The target was a helix-turn-helix transcriptional regulator from Streptomyces, or possibly one domain of it.

Target sequence: PCSTAPPRPGAAPRPRGPTAPGSPPGAPSHPGGYRELSGREVEVLRLVAEGQSNKAIGVSMGLSALTVKSHLARIARKLGTGDRAGMVAVALRTGIIH

Starting minibinder sequence: PPLTVEERFRRLSRLFDRLERDVRLDRSDATIQRLLDEIASIMSELDQEDLSEREDHIVGAYLLRYASVYREVERRRRARAQ

Folding the sequences together gives this model.
């Protein structure tokens, strides 16, 4: 006969299956990357939405085109998109830019 | 064989002409969103190419058109919500 002991005092119910639902212990260190674009990243996004090339953005911001490309890659990862049109769409829809 | 960059630019030009017309004619949101998605797909393909500076400038011009139309669509959506 299978005996099911009473729950432990002050503990979560004992799971029976192989699944263990639960929140991670401790708060995440990053509360949400999308909403924490730096001011520089927002400015790059604004210039992208104005149709500026990486070189033109670099001239506007005192950066090389390669550095601008690096900023775009970081922004893309934060917004969850892989392309400039997707970045612009997300930014306009969420109000990051106007 | 895959389309060349120039063939993609011509396709974008035609899609934008149609999109801008359909926005002016106040076509359904689904129709307009389908065109926006098709344009974004082609622009995503172009973002994967090693574009010359001239080609990247042309992509920027299309991105400006995309943003302009997207702003107008959002403006109309807000107006309908009032």

All structures and binding outcomes here were predicted from models of the target with its binder, not measured.

## Step 1

The binder mutations D47Q and Y66V gave a design far inferior by the score to the starting one. In helix 2, D47 had formed a salt bridge and a backbone hydrogen bond with target R84, while in helix 3, Y66 had covered target A85, V88 and A89. Glutamine removed the charge and valine shortened the hydrophobic reach, but the variant could not be docked reliably, leaving the cause open.

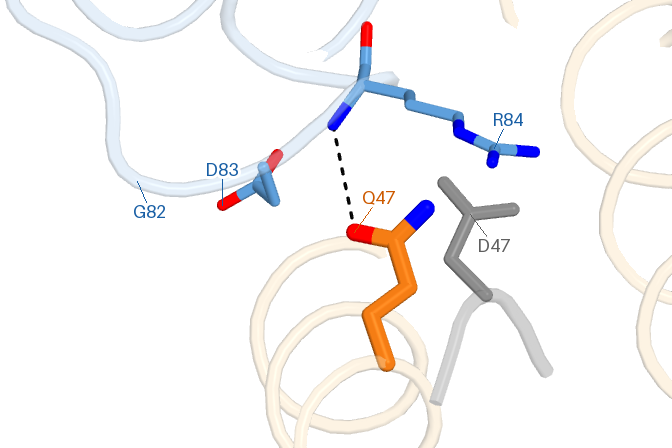
D47Q near target D83 and R84, with the old side chain gray, the new one orange and target residues blue. The close-ups each come from a single predicted structure, whose polar contacts are dashed; the text goes by what most predictions agree on, which may be fewer bonds.

## Step 2

With V59T and L64I, both in helix 3, the design was inferior by the score to the start, still the running best. Position 59 lost its faint contact with target R84, while I64 kept leucine's contact with target E50 and added G51. Binder D56 lost its salt bridge to R84, and binder A67 left target A49, suggesting that the helix had shifted.

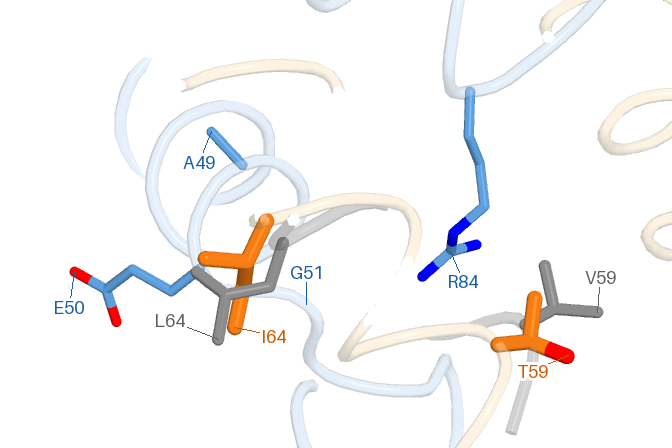
L64I and V59T beside target E50, G51 and R84.

## Step 3

S44T with V59P proved far inferior by the score. In helix 2, T44 added a hydrogen bond to serine's contact with target D83, but binder L63 lost target V48, Y66 lost target A85, and D47 lost its salt bridge. Proline cannot donate a backbone hydrogen bond and may have distorted helix 3.

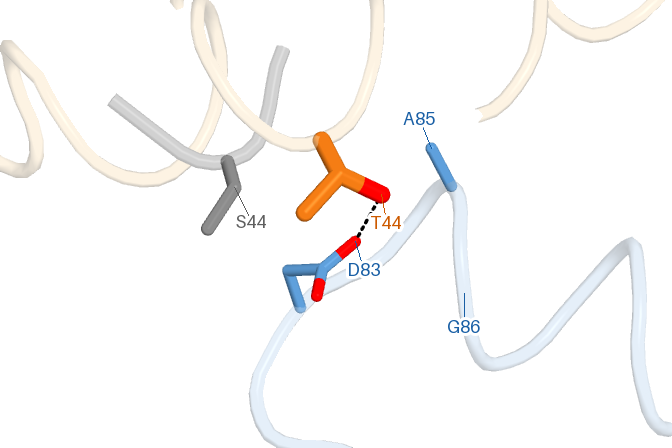
S44T near target D83 and A85.

## Step 4

Pairing S44H with D47F made the design far inferior by the score. Both original side chains had rested against target D83, and D47 had also engaged R84. Two rings may have crowded this polar patch, although no dependable complex emerged to show it.

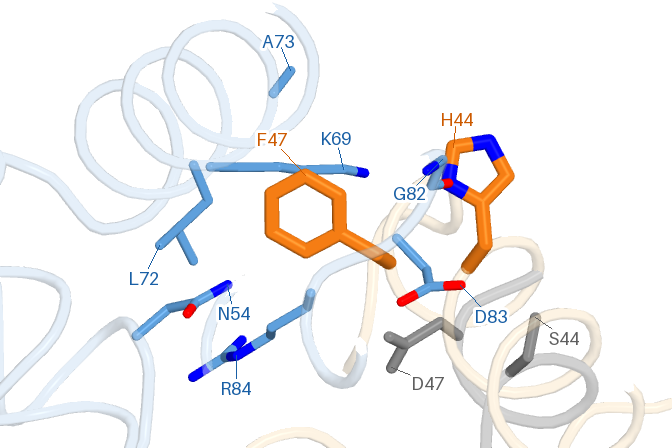
D47F and S44H near target G82, D83 and R84.

## Step 5

The variant carrying E53D and A67V was far inferior by the score, and its placement was uncertain. Binder E53 had made no lasting contact, whereas A67 had sat against target A49. Valine's branched side chain may have been too bulky for that close fit.

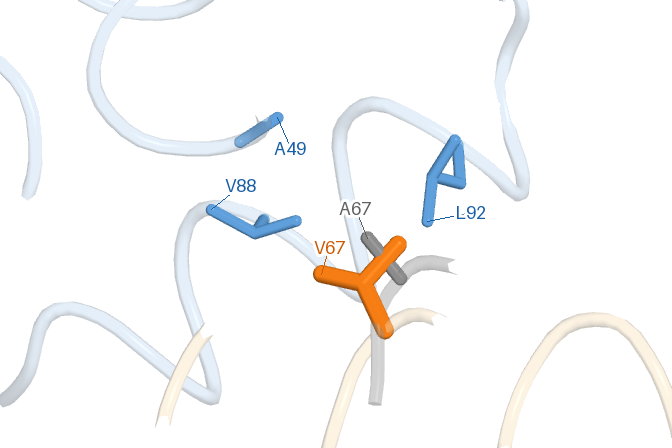
A67V near target A49, V88 and L92.

## Step 6

V5P and L19A left the design about level by the score, and were not kept. Neither helix 1 position engaged the target before or after. Binder D56 gained a hydrogen bond to the backbone of target N54 and binder L63 lost target V48, with no evident net effect.

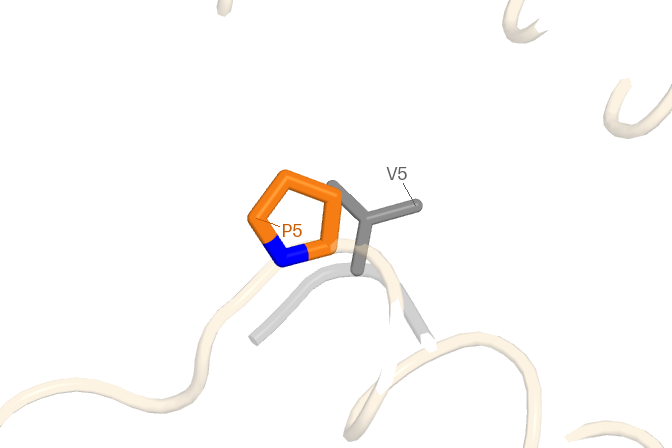
V5P, with no target residue close enough to be drawn.

## Step 7

D56Y and V59I together were far inferior by the score. Where aspartate had formed a salt bridge with target R84, tyrosine only grazed it. I59 made no lasting contact, and binder A67 lost target A49. The added bulk may have unsettled helix 3.

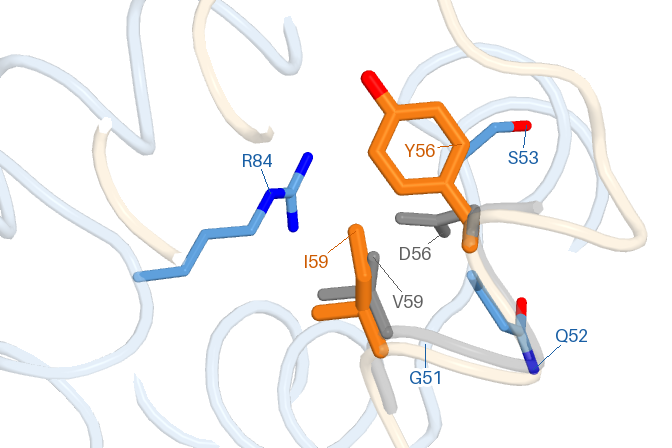
D56Y and V59I near target S53 and R84, with the old binder laid onto the new pose.

## Step 8

Introducing A67I and Y70I produced a design far inferior by the score, with no reliable binding arrangement. Binder Y70 had lain against target A89 and L92 and hydrogen-bonded to R93. Isoleucine offered neither ring nor hydroxyl there, and at position 67 it probably crowded target A49.

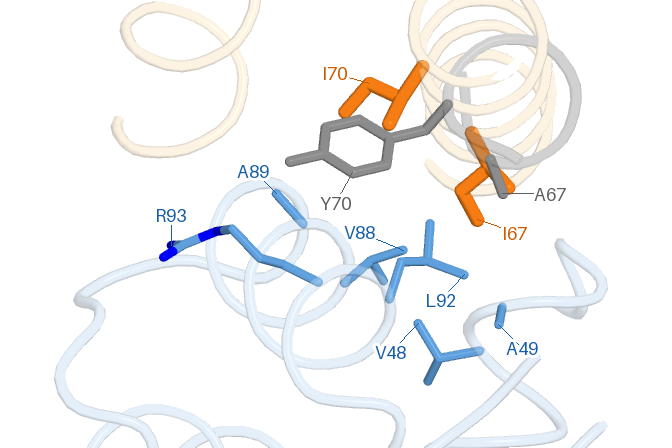
A67I and Y70I near target A49, A89, L92 and R93.

## Step 9

By the score, V59W with Y66R was far inferior to the running best. Arginine put a charge where tyrosine had covered nonpolar target A85, V88 and A89, and tryptophan greatly enlarged a residue that had only brushed target R84. Either could explain why the model found no convincing fit.

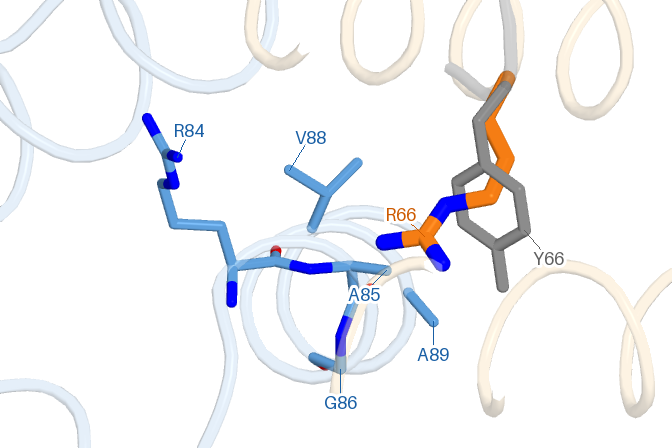
Y66R near target A85, V88 and A89, with the variant laid onto the earlier design's pose.

## Step 10

V59I combined with L64F was inferior by the score. Both residues kept their predecessors' contacts, I59 faintly with target R84 and F64 with target E50. Binder E53 reached target K55, but binder L63 lost target V48, so the larger side chains may have loosened the hydrophobic packing.

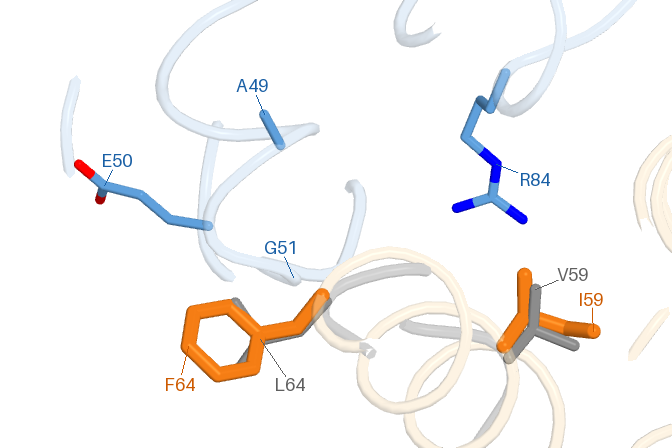
L64F and V59I beside target E50 and R84.

## Step 11

E53P and G60E yielded a variant far inferior by the score, whose position on the target was unresolved. Binder G60 had just touched target G51, perhaps leaving little room for a side chain. Proline at position 53, previously without a stable contact, might also have disturbed helix 3.

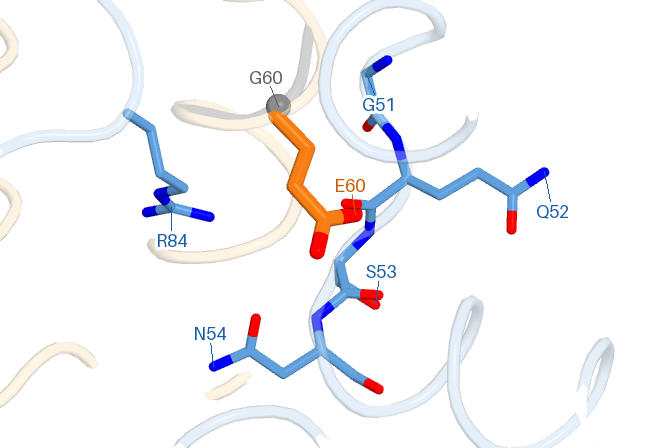
G60E near target G51, S53 and R84, with the variant laid onto the earlier design's pose.

## Step 12

D56E and S68T made the design superior by the score, and it became the running best. Neither new helix 3 residue held a contact with the target. Both salt bridges to target R84, from binder positions 47 and 56, disappeared, so neither was essential in the model. Binder D47 also no longer lay close to the like charge of target D83, which may have helped, but the contacts did not clearly explain the gain.

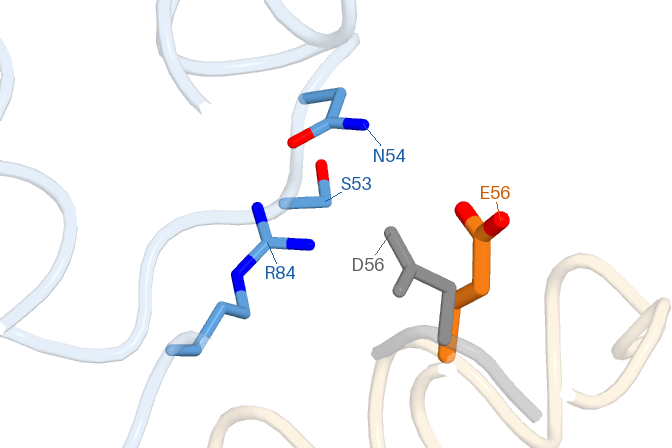
D56E near target S53, N54 and R84.

## Step 13

Added to the new running best, D47S and G60M were far inferior by the score and left no trustworthy complex. Binder D47 had still packed against target R84 and hydrogen-bonded to its backbone, which serine may have been too short to reach. Methionine, like glutamate earlier, may have crowded target G51.

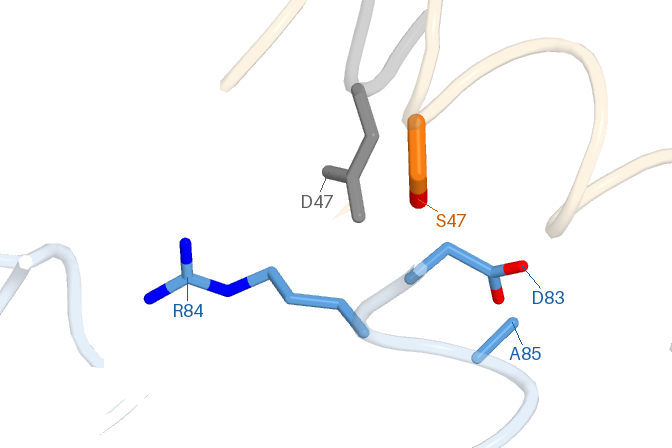
D47S near target D83, R84 and A85.

## Step 14

L63K with A67F was far inferior by the score. Binder L63 had nestled among target V48, R84, A85 and V88, a largely nonpolar site where lysine's charge would be costly to bury. Phenylalanine again enlarged position 67 opposite target A49. Without a reliable docked structure, both explanations remained tentative.

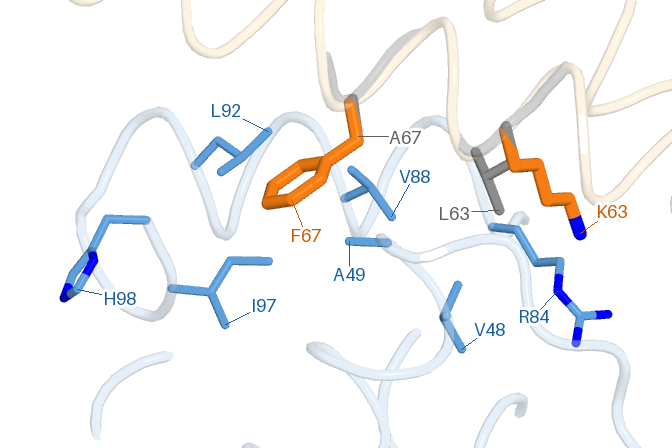
L63K and A67F near target V48, A49 and V88, with the variant laid onto the earlier design's pose.

## Step 15

The design bearing M43N and E74R came out far inferior by the score. In helix 2, N43 still touched target A85, but with a polar amide replacing a hydrophobic chain. In helix 3, position 74 exchanged packing against target R93 for a hydrogen bond to the backbone of L92, and binder D47 regained its salt bridge. Poorer nonpolar packing or repulsion from R93 may have outweighed these bonds.

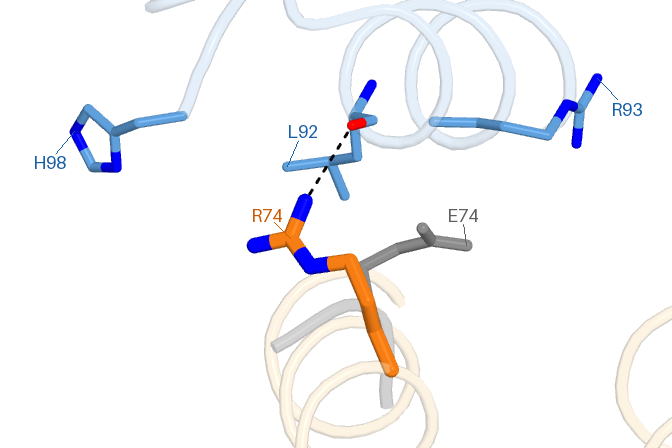
E74R near target L92, R93 and H98.

## Step 16

Y66W and Y70W were together far inferior by the score. The tryptophans kept the tyrosines' contacts with target A85, A89 and L92, and W66 also reached V88. However, binder D47 lost its hydrogen bond to the backbone of target R84, and binder E74 left target R93. The larger rings may have pushed these flanking residues away.

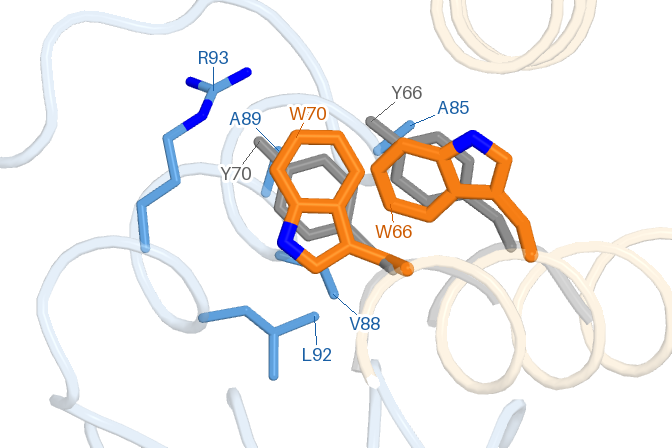
Y66W and Y70W against target A85, V88, A89 and L92.

## Step 17

With L64F and R71Y, the design was far inferior by the score and had no well-defined placement. Binder R71 had packed against target L92 and H98 and hydrogen-bonded to the H98 backbone, a role tyrosine may have been unable to fill. L64F, opposite target E50, had still allowed docking in step 10, casting some suspicion on R71Y, although the background differed.

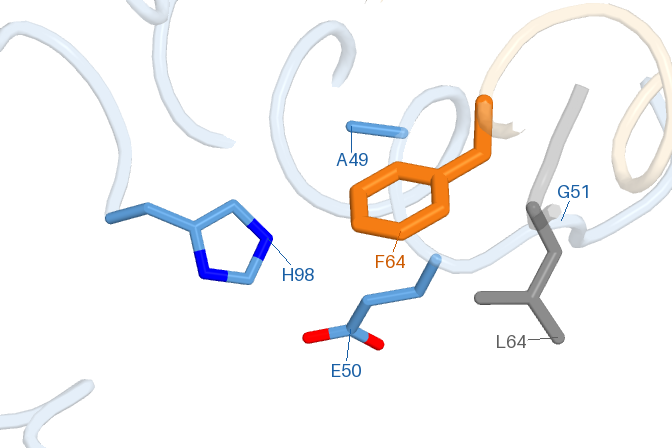
L64F near target A49, E50 and G51.

## Step 18

Combining L63Y and Y70E gave a result far inferior by the score, again without a credible complex. Tyrosine may have overfilled leucine's site by target V48 and V88, while glutamate put a charge where a ring had covered target A89 and L92.

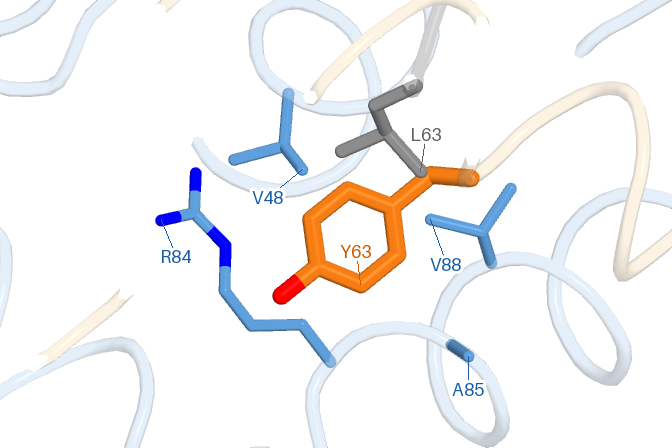
L63Y near target V48, R84, A85 and V88.

## Step 19

V59A and L64K were superior by the score and were carried forward. Position 59 had no lasting target contact before or after, though alanine favors helices more than valine does. K64 packed against target E50 as leucine had. Its positive charge plausibly suited that acidic neighbor, but no salt bridge appeared, and neither mutation was tested alone.

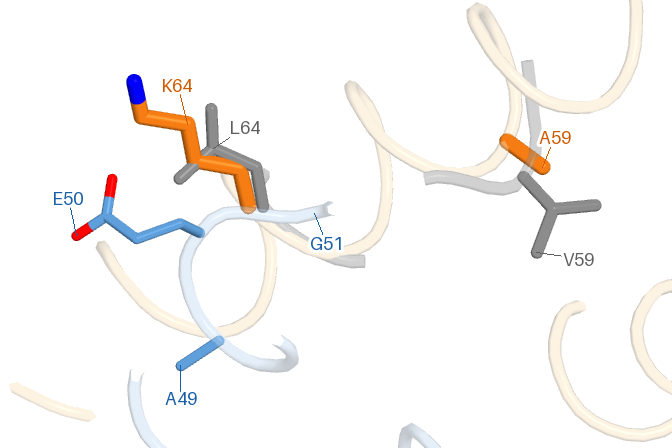
L64K and V59A beside target A49, E50 and G51.

## The final design and what the target wants

The design from step 19, carrying D56E, V59A, L64K and S68T, was the best overall. It was far superior by the score to the start, with a confidently predicted interface.

Final sequence: PPLTVEERFRRLSRLFDRLERDVRLDRSDATIQRLLDEIASIMSELDQEDLSEREEHIAGAYLKRYATVYREVERRRRARAQ

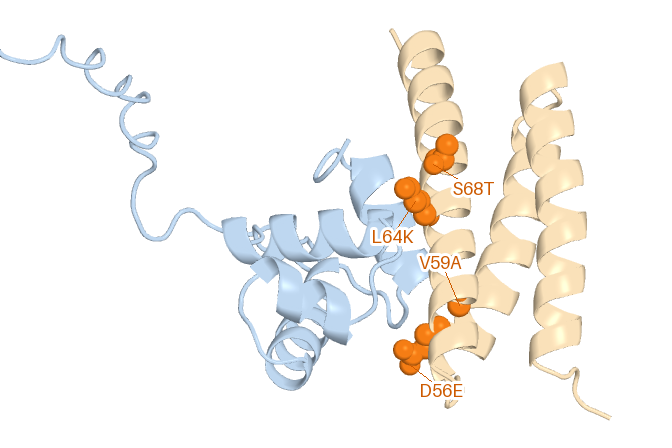
The final complex, with the target pale blue, the binder pale orange and the side chains that differ from the start as orange spheres.

The predictions favored a hydrophobic face on binder helix 3: leucine at 63 against target V48, R84, A85 and V88, tyrosine at 66 over A85, V88 and A89, and tyrosine at 70 against A89 and L92, hydrogen-bonding to R93. They also favored little bulk at binder positions 59, 60 and 67, the last facing target A49.

Around this core, the models favored long, charged binder side chains: K64 beside target E50, R71 at L92 and H98, E74 against R93, and R78 bonding to the backbone of L92 and R93. From helix 2, hydrophobic M43 met target A85, small polar S44 bonded to D83, and D47 packed against R84.

Because mutations came in pairs, individual preferences remained inferences. The predictions argued against charges or larger rings in the core, bulk at the close-fitting positions and proline in helix 3, and they did not consistently reward salt bridges to target R84.